Researcher: How does a binder cover a mostly helical surface where aromatic rings and small aliphatic side chains lie among charged ones? It has to bury the greasy groups without leaving polar ones stranded. Our target is an antitoxin SocA-like Panacea domain-containing protein from Kocuria sp. SM24M-10, and our binder is a nanobody.

Target sequence: MATAHDVAAYILAGNGPMTAMKLQKLCYYSQAFSLAWFNEPVFNNRIEAWTNGPVVRDLWLSHKGQFNVSEISEGKPEALSNRERGIIDAVLEAMGGLTGKQLSDRTHSEGPWAKNYDGDDAFPNGEITHEELAHYYRQVANA

Starting nanobody: EVQLVESGGGLVQAGGSLRLSCVASGITFKSGFTAWYRQPPGNERDWVATIFGKLTNYADSVKGRFTVSRDNAKNTLYLQMNSLEPEDTATYYCWDFNNSIWGQGTLVTVSS

Here is the predicted structure of the unmutated complex.
Amino acid sequence: MATAHDVAAYILAGNGPMTAMKLQKLCYYSQAFSLAWFNEPVFNNRIEAWTNGPVVRDLWLSHKGQFNVSEISEGKPEALSNRERGIIDAVLEAMGGLTGKQLSDRTHSEGPWAKNYDGDDAFPNGEITHEELAHYYRQVANA
Amino acid sequence: EVQLVESGGGLVQAGGSLRLSCVASGITFKSGFTAWYRQPPGNERDWVATIFGKLTNYADSVKGRFTVSRDNAKNTLYLQMNSLEPEDTATYYCWDFNNSIWGQGTLVTVSS
Repeated sequence: MATAHDVAAYILAGNGPMTAMKLQKLCYYSQAFSLAWFNEPVFNNRIEAWTNGPVVRDLWLSHKGQFNVSEISEGKPEALSNRERGIIDAVLEAMGGLTGKQLSDRTHSEGPWAKNYDGDDAFPNGEITHEELAHYYRQVANA
Repeated sequence: EVQLVESGGGLVQAGGSLRLSCVASGITFKSGFTAWYRQPPGNERDWVATIFGKLTNYADSVKGRFTVSRDNAKNTLYLQMNSLEPEDTATYYCWDFNNSIWGQGTLVTVSS
């Protein structure tokens, strides 16, 4: 099983440094679409609803305090399967031109974040589950 | 201004084939997240096929019979439907995630 650090490292290797907010959202959407369209997670790391959108908590611990991130040394891009790389590549092609702010704003209008966000003072932060991601992004047609 | 327009629907006998098209205007299809859905009469919309980047996936009911593709030069998404069955009768919609928009739909009727 790959980890969110592997996804982050893959993104950075192919696209160079970016803001931590952007990196986090690209990892989030990679997971969301893997669950929605292949019913399989890329990683099992916990995703939480924070003020600026969904955050992979374990990944945040590796870059906290950094505005721009150039590498995630724990990550091993080679741990990703061809399907997982294809999903990440598609997310980058569709959304990689957006800023971290634009991606964050998009997540604020989507159910997984909105349902689980408990306010800035919440502890622990609300978890965004695999089931919620798969359901929301697969069933957009039924909304 | 921004819209998706499906075409290619019609009446076809069971075992036949149709190719649906979805042309985008006002935007350029990104090589991202576009999908086909269908709505059988009296039922909810069901996912049919997705194309994103180089990847495709299909609902189990259409695997091996339907093929989704995209022609970026023509700004067009296609659904090739082969070996059609009466249960494929539905209005078919294309959907674009990046712009959160639907087309108007094209009706496919498969007679036995």

Modeller: All structures and outcomes here are computed, not measured. Numbering runs sequentially along each chain, without an antibody scheme. Each trial edits the baseline, meaning the best nanobody so far.

Researcher: True or false: with Phe33Trp, Thr50Leu and Asn57Glu, predicted binding falls below the baseline.

Modeller: True, it is predicted to bind less well. Originally, binder Phe33 rests against target Phe33, Ala90, Val91 and Ala94. Binder Thr50 meets target Trp37, whose backbone hydrogen-bonds to binder Asn57. The variant has no reliable pose, so the cause is unresolved.

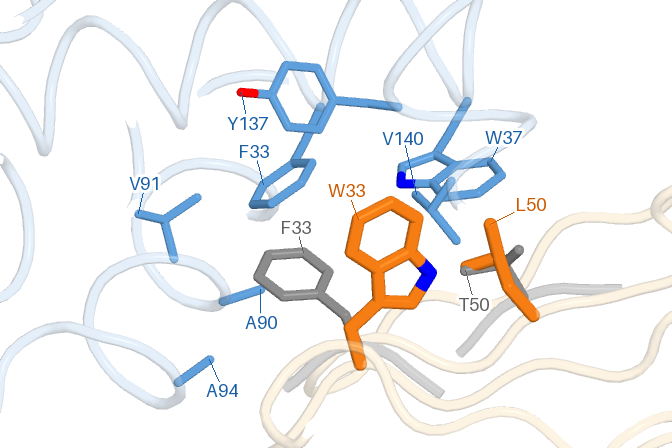
Phe33Trp and Thr50Leu near target Phe33, Trp37 and Ala90, with old side chains gray, new ones orange and target residues blue. Throughout, dashed lines are the polar contacts of just the one model drawn; the text goes by what most predictions agree on, which may be fewer bonds.

Researcher: Should Phe52Met, Gly53Glu and Phe97His be considered a downgrade?

Modeller: Yes, a large predicted downgrade. In the baseline, binder Phe52 covers target Ile87 and Ala90, while binder Phe97, in CDR3, sits among target Phe33, Met95, Arg106 and Tyr137. Added polarity may suit these largely hydrophobic surroundings poorly, but the new contacts are uncertain.

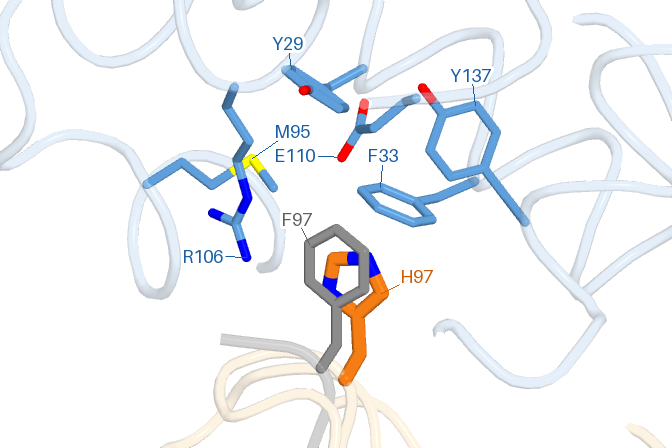
Phe97His near target Phe33, Met95, Arg106 and Tyr137.

Researcher: Do Ser31Gly, Phe33Gly and Asn57Arg improve complementarity?

Modeller: No, predicted binding worsens sharply. The glycines strip CDR1 of a ring and of the hydroxyl that bonds to target Glu93, while arginine replaces the short amide beside target Trp37 and Phe38. Any of these could matter, and no dependable pose emerges.

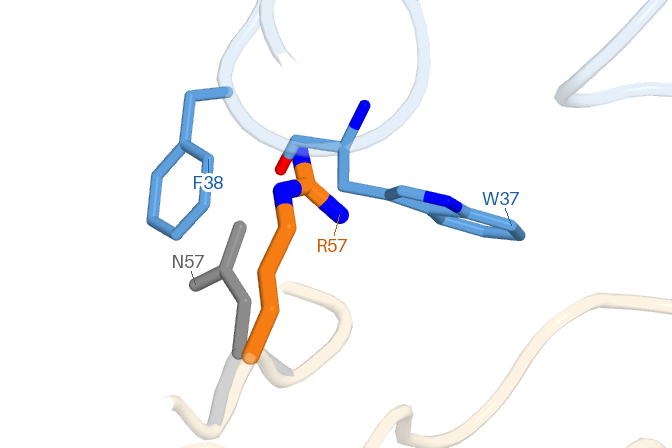
Asn57Arg laid onto the earlier design's pose, beside target Trp37 and Phe38.

Researcher: True or false: Gly32Asp, Gly53Phe and Phe97Asn weaken predicted binding.

Modeller: True, and greatly. Binder Gly32 has no steady partner, and binder Gly53 only grazes target Ala90. Replacing glycines may strain the loops, and asparagine offers less hydrophobic surface at 97, though the variant cannot be placed well enough to tell.

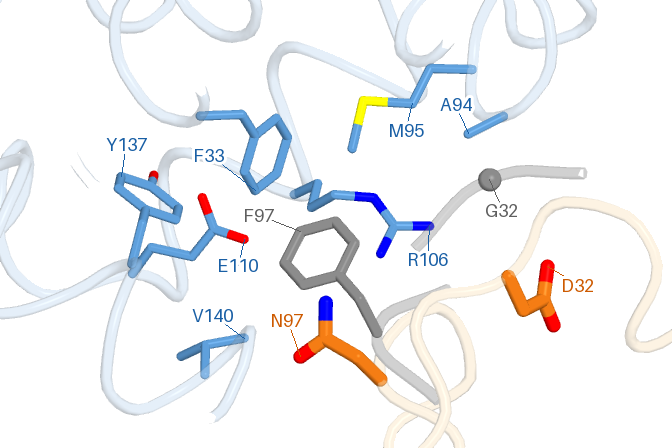
Phe97Asn and Gly32Asp with target Phe33, Ala94, Met95 and Arg106.

Researcher: Is the variant with Gly32Ala, Phe33Val and Asn98Thr a downgrade?

Modeller: No, the prediction is essentially a lateral move, so the baseline stays. Binder Ala32 still lacks a steady contact, and binder Val33 only brushes target Trp37 and Ala94. Binder Thr98 keeps the hydrogen bond to target Arg106, which comes from the binder's backbone. The contacts don't explain why losing the ring's packing costs so little.

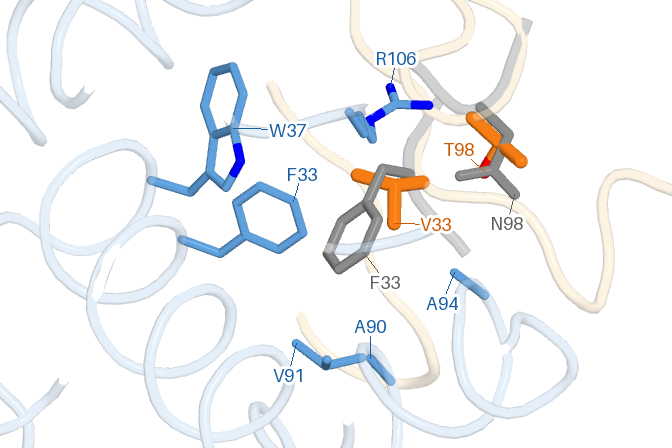
Phe33Val and Asn98Thr with target Trp37, Ala94 and Arg106.

Researcher: Do Gly53Asp, Thr56Tyr and Phe97Tyr make a better fit?

Modeller: No, computed binding is much worse. Binder Thr56 starts out skimming target Phe38. An acid near target Ala90 or a hydroxyl at binder position 97 could be costly to bury, but there is no trustworthy pose to confirm either.

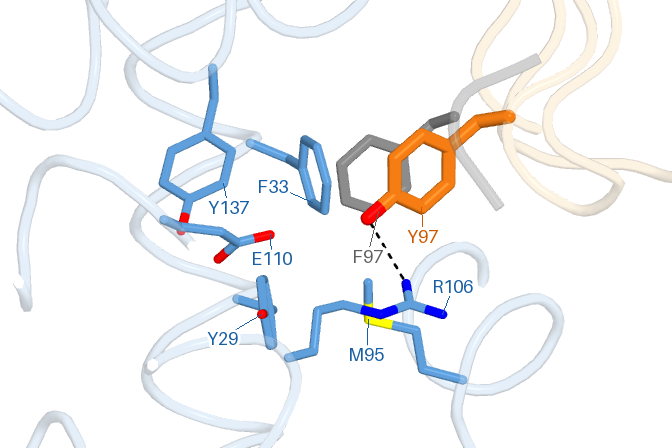
Phe97Tyr among target Phe33, Met95, Arg106 and Tyr137.

Researcher: True or false: with Ser31Glu, Thr56Tyr and Phe97Leu, we expect weaker binding.

Modeller: True, it is predicted to bind less well. Glutamate replaces a hydrogen-bond partner of target Glu93 with a like charge, and leucine removes a ring from the aromatic cluster. Repulsion is plausible, although the variant's placement is uncertain.

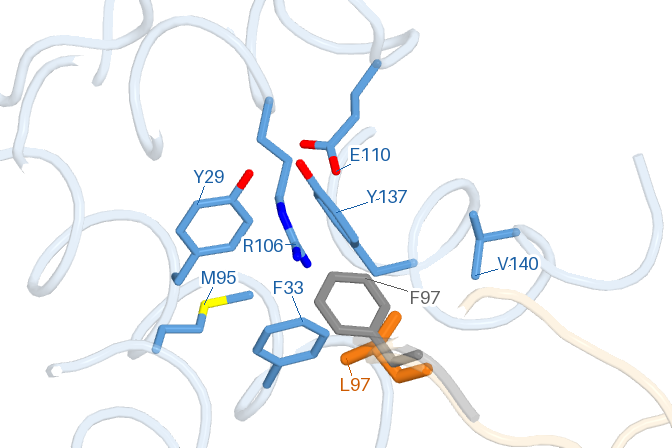
Phe97Leu beside target Phe33, Met95 and Tyr137.

Researcher: Would Thr50Ile, Thr56Ser and Asn98Phe count as a downgrade?

Modeller: No, a large predicted upgrade, and all three enter the baseline. Binder Ile50 still lies against target Trp37, and binder Ser56 still skims target Phe38. Binder Phe98 keeps its backbone bond to target Arg106 and adds packing against target Ala94, Met95 and Arg106. That added coverage is a likely contributor, though this trial cannot separate it from the greasier side chain at 50 or the edit at 56.

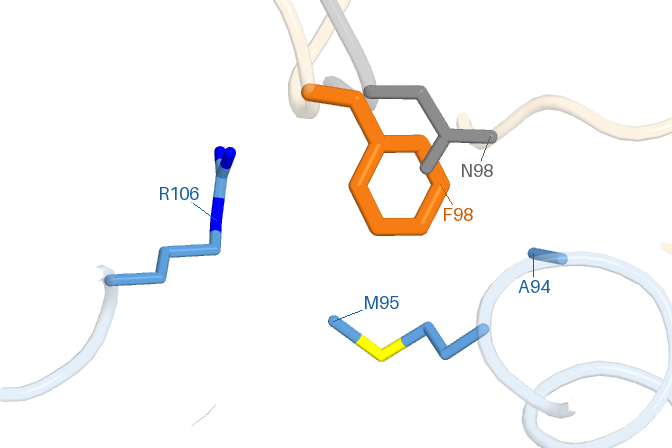
Asn98Phe with target Ala94, Met95 and Arg106.

Researcher: On that baseline, do Phe33Leu, Ser56Ile and Phe97Leu improve complementarity?

Modeller: No, predicted binding worsens. Binder Leu33 retains only target Ala94, and binder Ile56 has no steady partner. Binder Leu97 keeps target Phe33 and its backbone bond, but trades packing against target Arg106 and Tyr137 for Trp37. Binder Tyr37 gains a hydrogen bond to target Trp37, and binder Phe52 reaches target Phe33 and Val91, apparently without compensating.

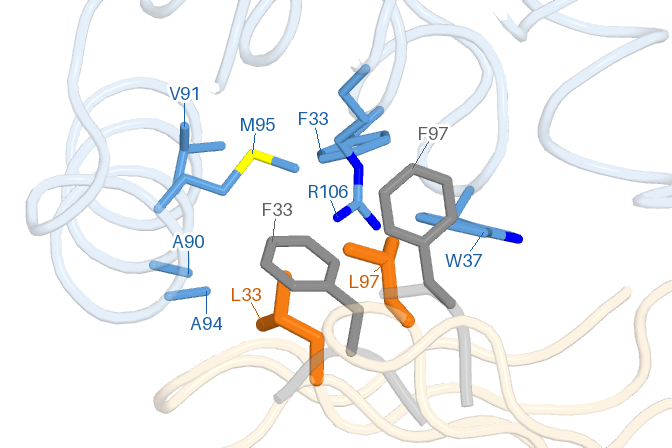
Phe97Leu and Phe33Leu with target Phe33, Trp37, Ala94 and Arg106.

Researcher: True or false: Phe33Tyr, Asn57Phe and Phe98Trp lower predicted affinity.

Modeller: True, by a wide margin. All three side chains grow, and binder position 57 loses the amide that bonds to the backbone of target Trp37. Crowding is possible, but no clear pose shows it.

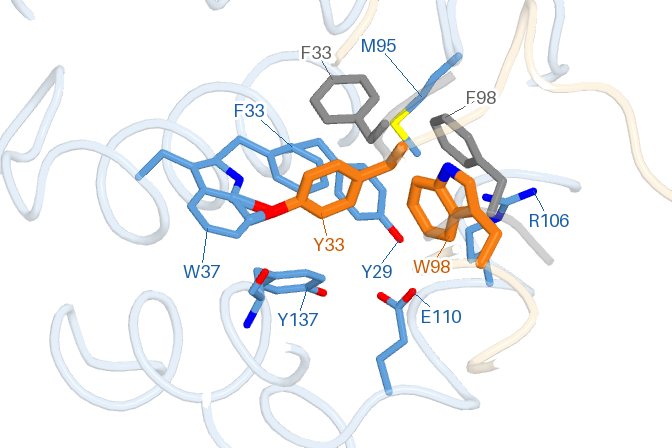
Phe98Trp and Phe33Tyr with target Phe33, Trp37, Met95 and Arg106.

Researcher: Are Gly53Ile, Asn57Val and Phe97Tyr a step down?

Modeller: Yes, a steep one in the predictions. Valine cannot reproduce the side-chain hydrogen bond of binder Asn57, isoleucine adds bulk near target Ala90 and Glu93, and tyrosine again adds a hydroxyl at 97. With the pose unsettled, each remains a suspect.

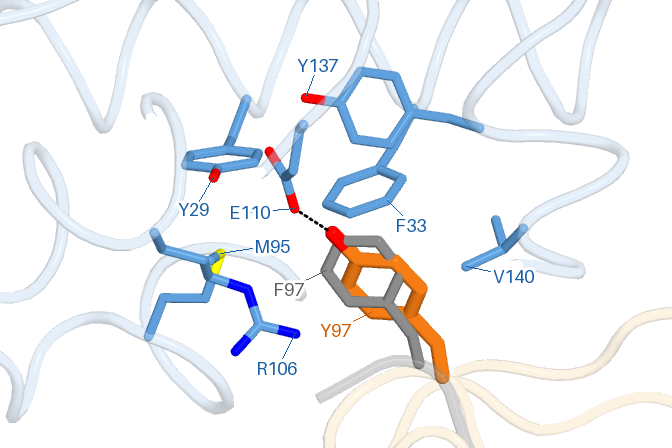
Phe97Tyr near target Phe33, Arg106 and Tyr137.

Researcher: Do Phe33Ala, Leu55Glu and Ser100Gln improve the interface?

Modeller: No, modelled binding worsens. Binder Glu55 forms a salt bridge with target Arg83 and keeps target Phe38, but gives up leucine's contacts with target Gly86 and Ile87. Binder Ala33 meets only target Trp37, and binder Gln100 loses a faint contact with target Arg106. The pose shifts: despite some new packing, binder Trp47 leaves target Trp37 and binder Phe97 loses its hold on target Arg106. The salt bridge seems not to repay those losses.

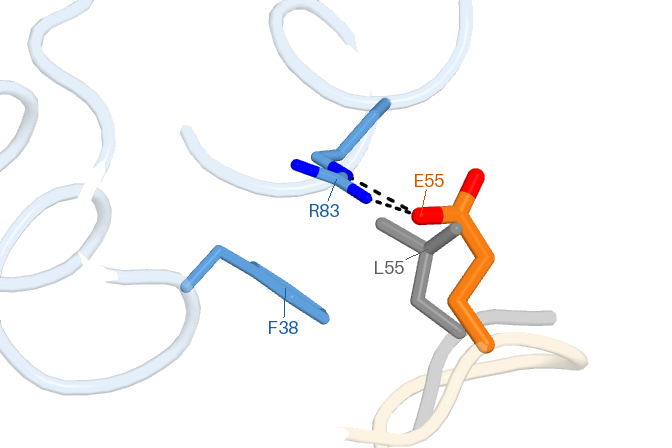
Leu55Glu beside target Phe38 and Arg83, with the old binder laid onto the new pose.

Researcher: True or false: with Ser31Asn, Phe97Val and Ser100Gln, predicted binding no longer matches the baseline.

Modeller: False, it is predicted to bind about as well, though the edits are not kept. Binder Asn31 only grazes target Glu93 and Ala94, and binder Gln100 remains marginal. Binder Val97 lightly touches target Phe33, Trp37 and Arg106, without the backbone bond. These thinner contacts don't account for the level result.

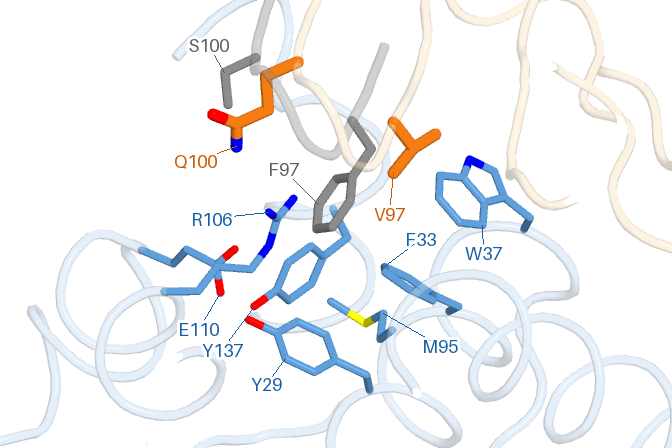
Phe97Val and Ser100Gln with target Phe33, Trp37 and Arg106.

Researcher: Should we regard Ser31Asn, Phe33Tyr and Ile50Leu as a downgrade?

Modeller: Yes, a severe predicted downgrade, with no reliable pose. Ser31Asn is tolerated in the previous trial, so suspicion leans toward the new hydroxyl near target Ala90 and Val91, or the altered branching against target Trp37.

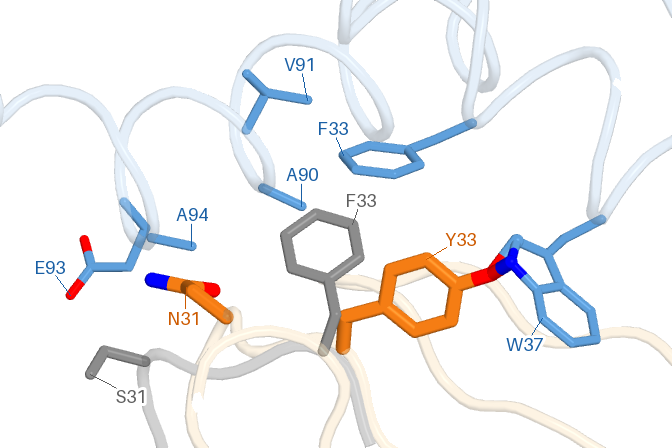
Phe33Tyr and Ser31Asn with target Ala90, Val91, Glu93 and Ala94.

Researcher: Do Phe33Trp, Phe52Gly and Phe97Gly improve complementarity?

Modeller: No, predicted binding is far worse. Binder Trp33 now lies against target Trp37, Phe38 and Ala90. Binder Gly52 merely brushes target Ala90, whereas phenylalanine also covers target Trp37, Phe38 and Ile87, and binder Gly97 makes no lasting contact. One larger ring apparently cannot replace the two removed.

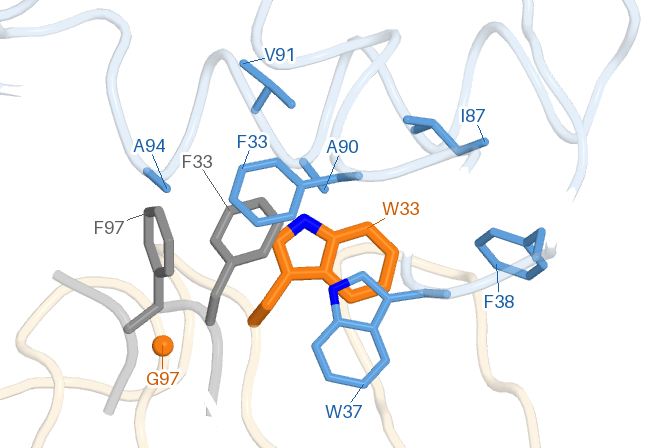
Phe33Trp and Phe97Gly with target Phe33, Trp37, Phe38 and Ala90.

Researcher: True or false: Ser31Ala, Phe52Leu and Phe98Met leave predicted binding below the baseline.

Modeller: False, it is predicted to bind better, and these edits are kept. Binder Ala31 touches target Glu93 more lightly than serine does. Binder Leu52 retains target Trp37, Ile87 and Ala90 but releases Phe38. Binder Met98 preserves phenylalanine's partners and backbone bond. The more flexible side chains may settle more comfortably, but the contacts alone don't explain the gain.

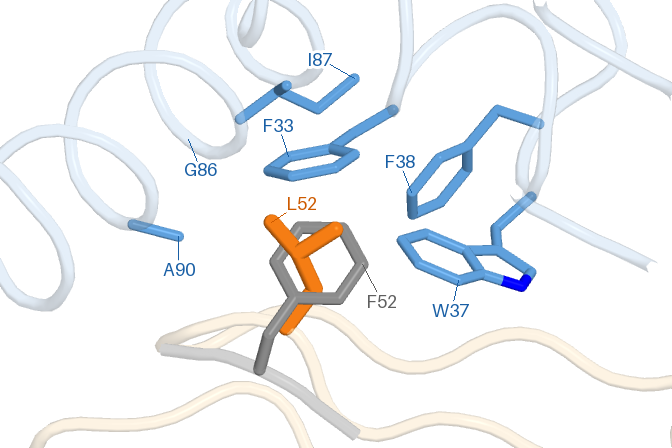
Phe52Leu with target Trp37, Phe38, Ile87 and Ala90.

Researcher: Which design is best overall?

Modeller: The one carrying Ser31Ala, Thr50Ile, Phe52Leu, Thr56Ser and Asn98Met. Its interface is confidently modelled, and its predicted binding is far better than the starting design's.

Final sequence: EVQLVESGGGLVQAGGSLRLSCVASGITFKAGFTAWYRQPPGNERDWVAIILGKLSNYADSVKGRFTVSRDNAKNTLYLQMNSLEPEDTATYYCWDFMNSIWGQGTLVTVSS

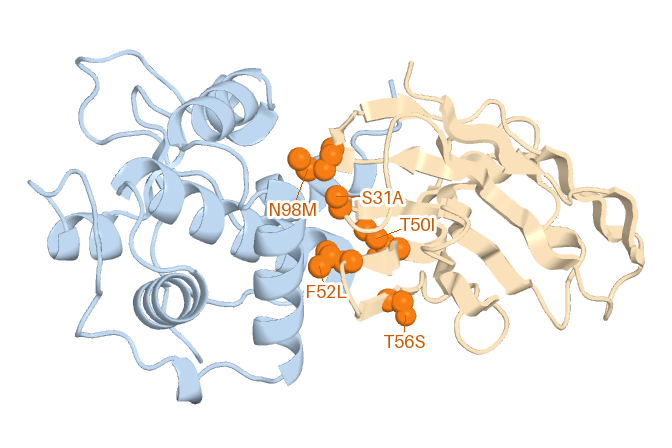
The final complex, with the target pale blue, the binder pale orange and side chains that differ from the start as orange spheres.

Researcher: What does this target want from a binder?

Modeller: The predictions favor hydrophobic coverage secured by hydrogen bonds involving backbone atoms, though no edit is tested alone. In CDR2, that means Ile50, Leu52 and Leu55 over the patch around target Trp37, Phe38 and Ile87, with binder Asn57 bonding to the target backbone. In CDR3, it means Phe97 followed by methionine or phenylalanine at 98, with both backbones bonding to target Arg106. Binder Phe33 covers target Phe33, Ala90, Val91 and Ala94. The unedited binder residues Tyr37, Arg45, Trp47, Trp95 and Trp102 extend the interface along the target's C-terminal stretch.

The predictions favor keeping phenylalanine at binder positions 33 and 97, although valine is tolerated in one combination each. They discourage larger rings at 33, polar side chains at 97, an acid at 55 and replacing Asn57. Keeping Gly53 also looks prudent, with the caveat that every edit there accompanies one at 97.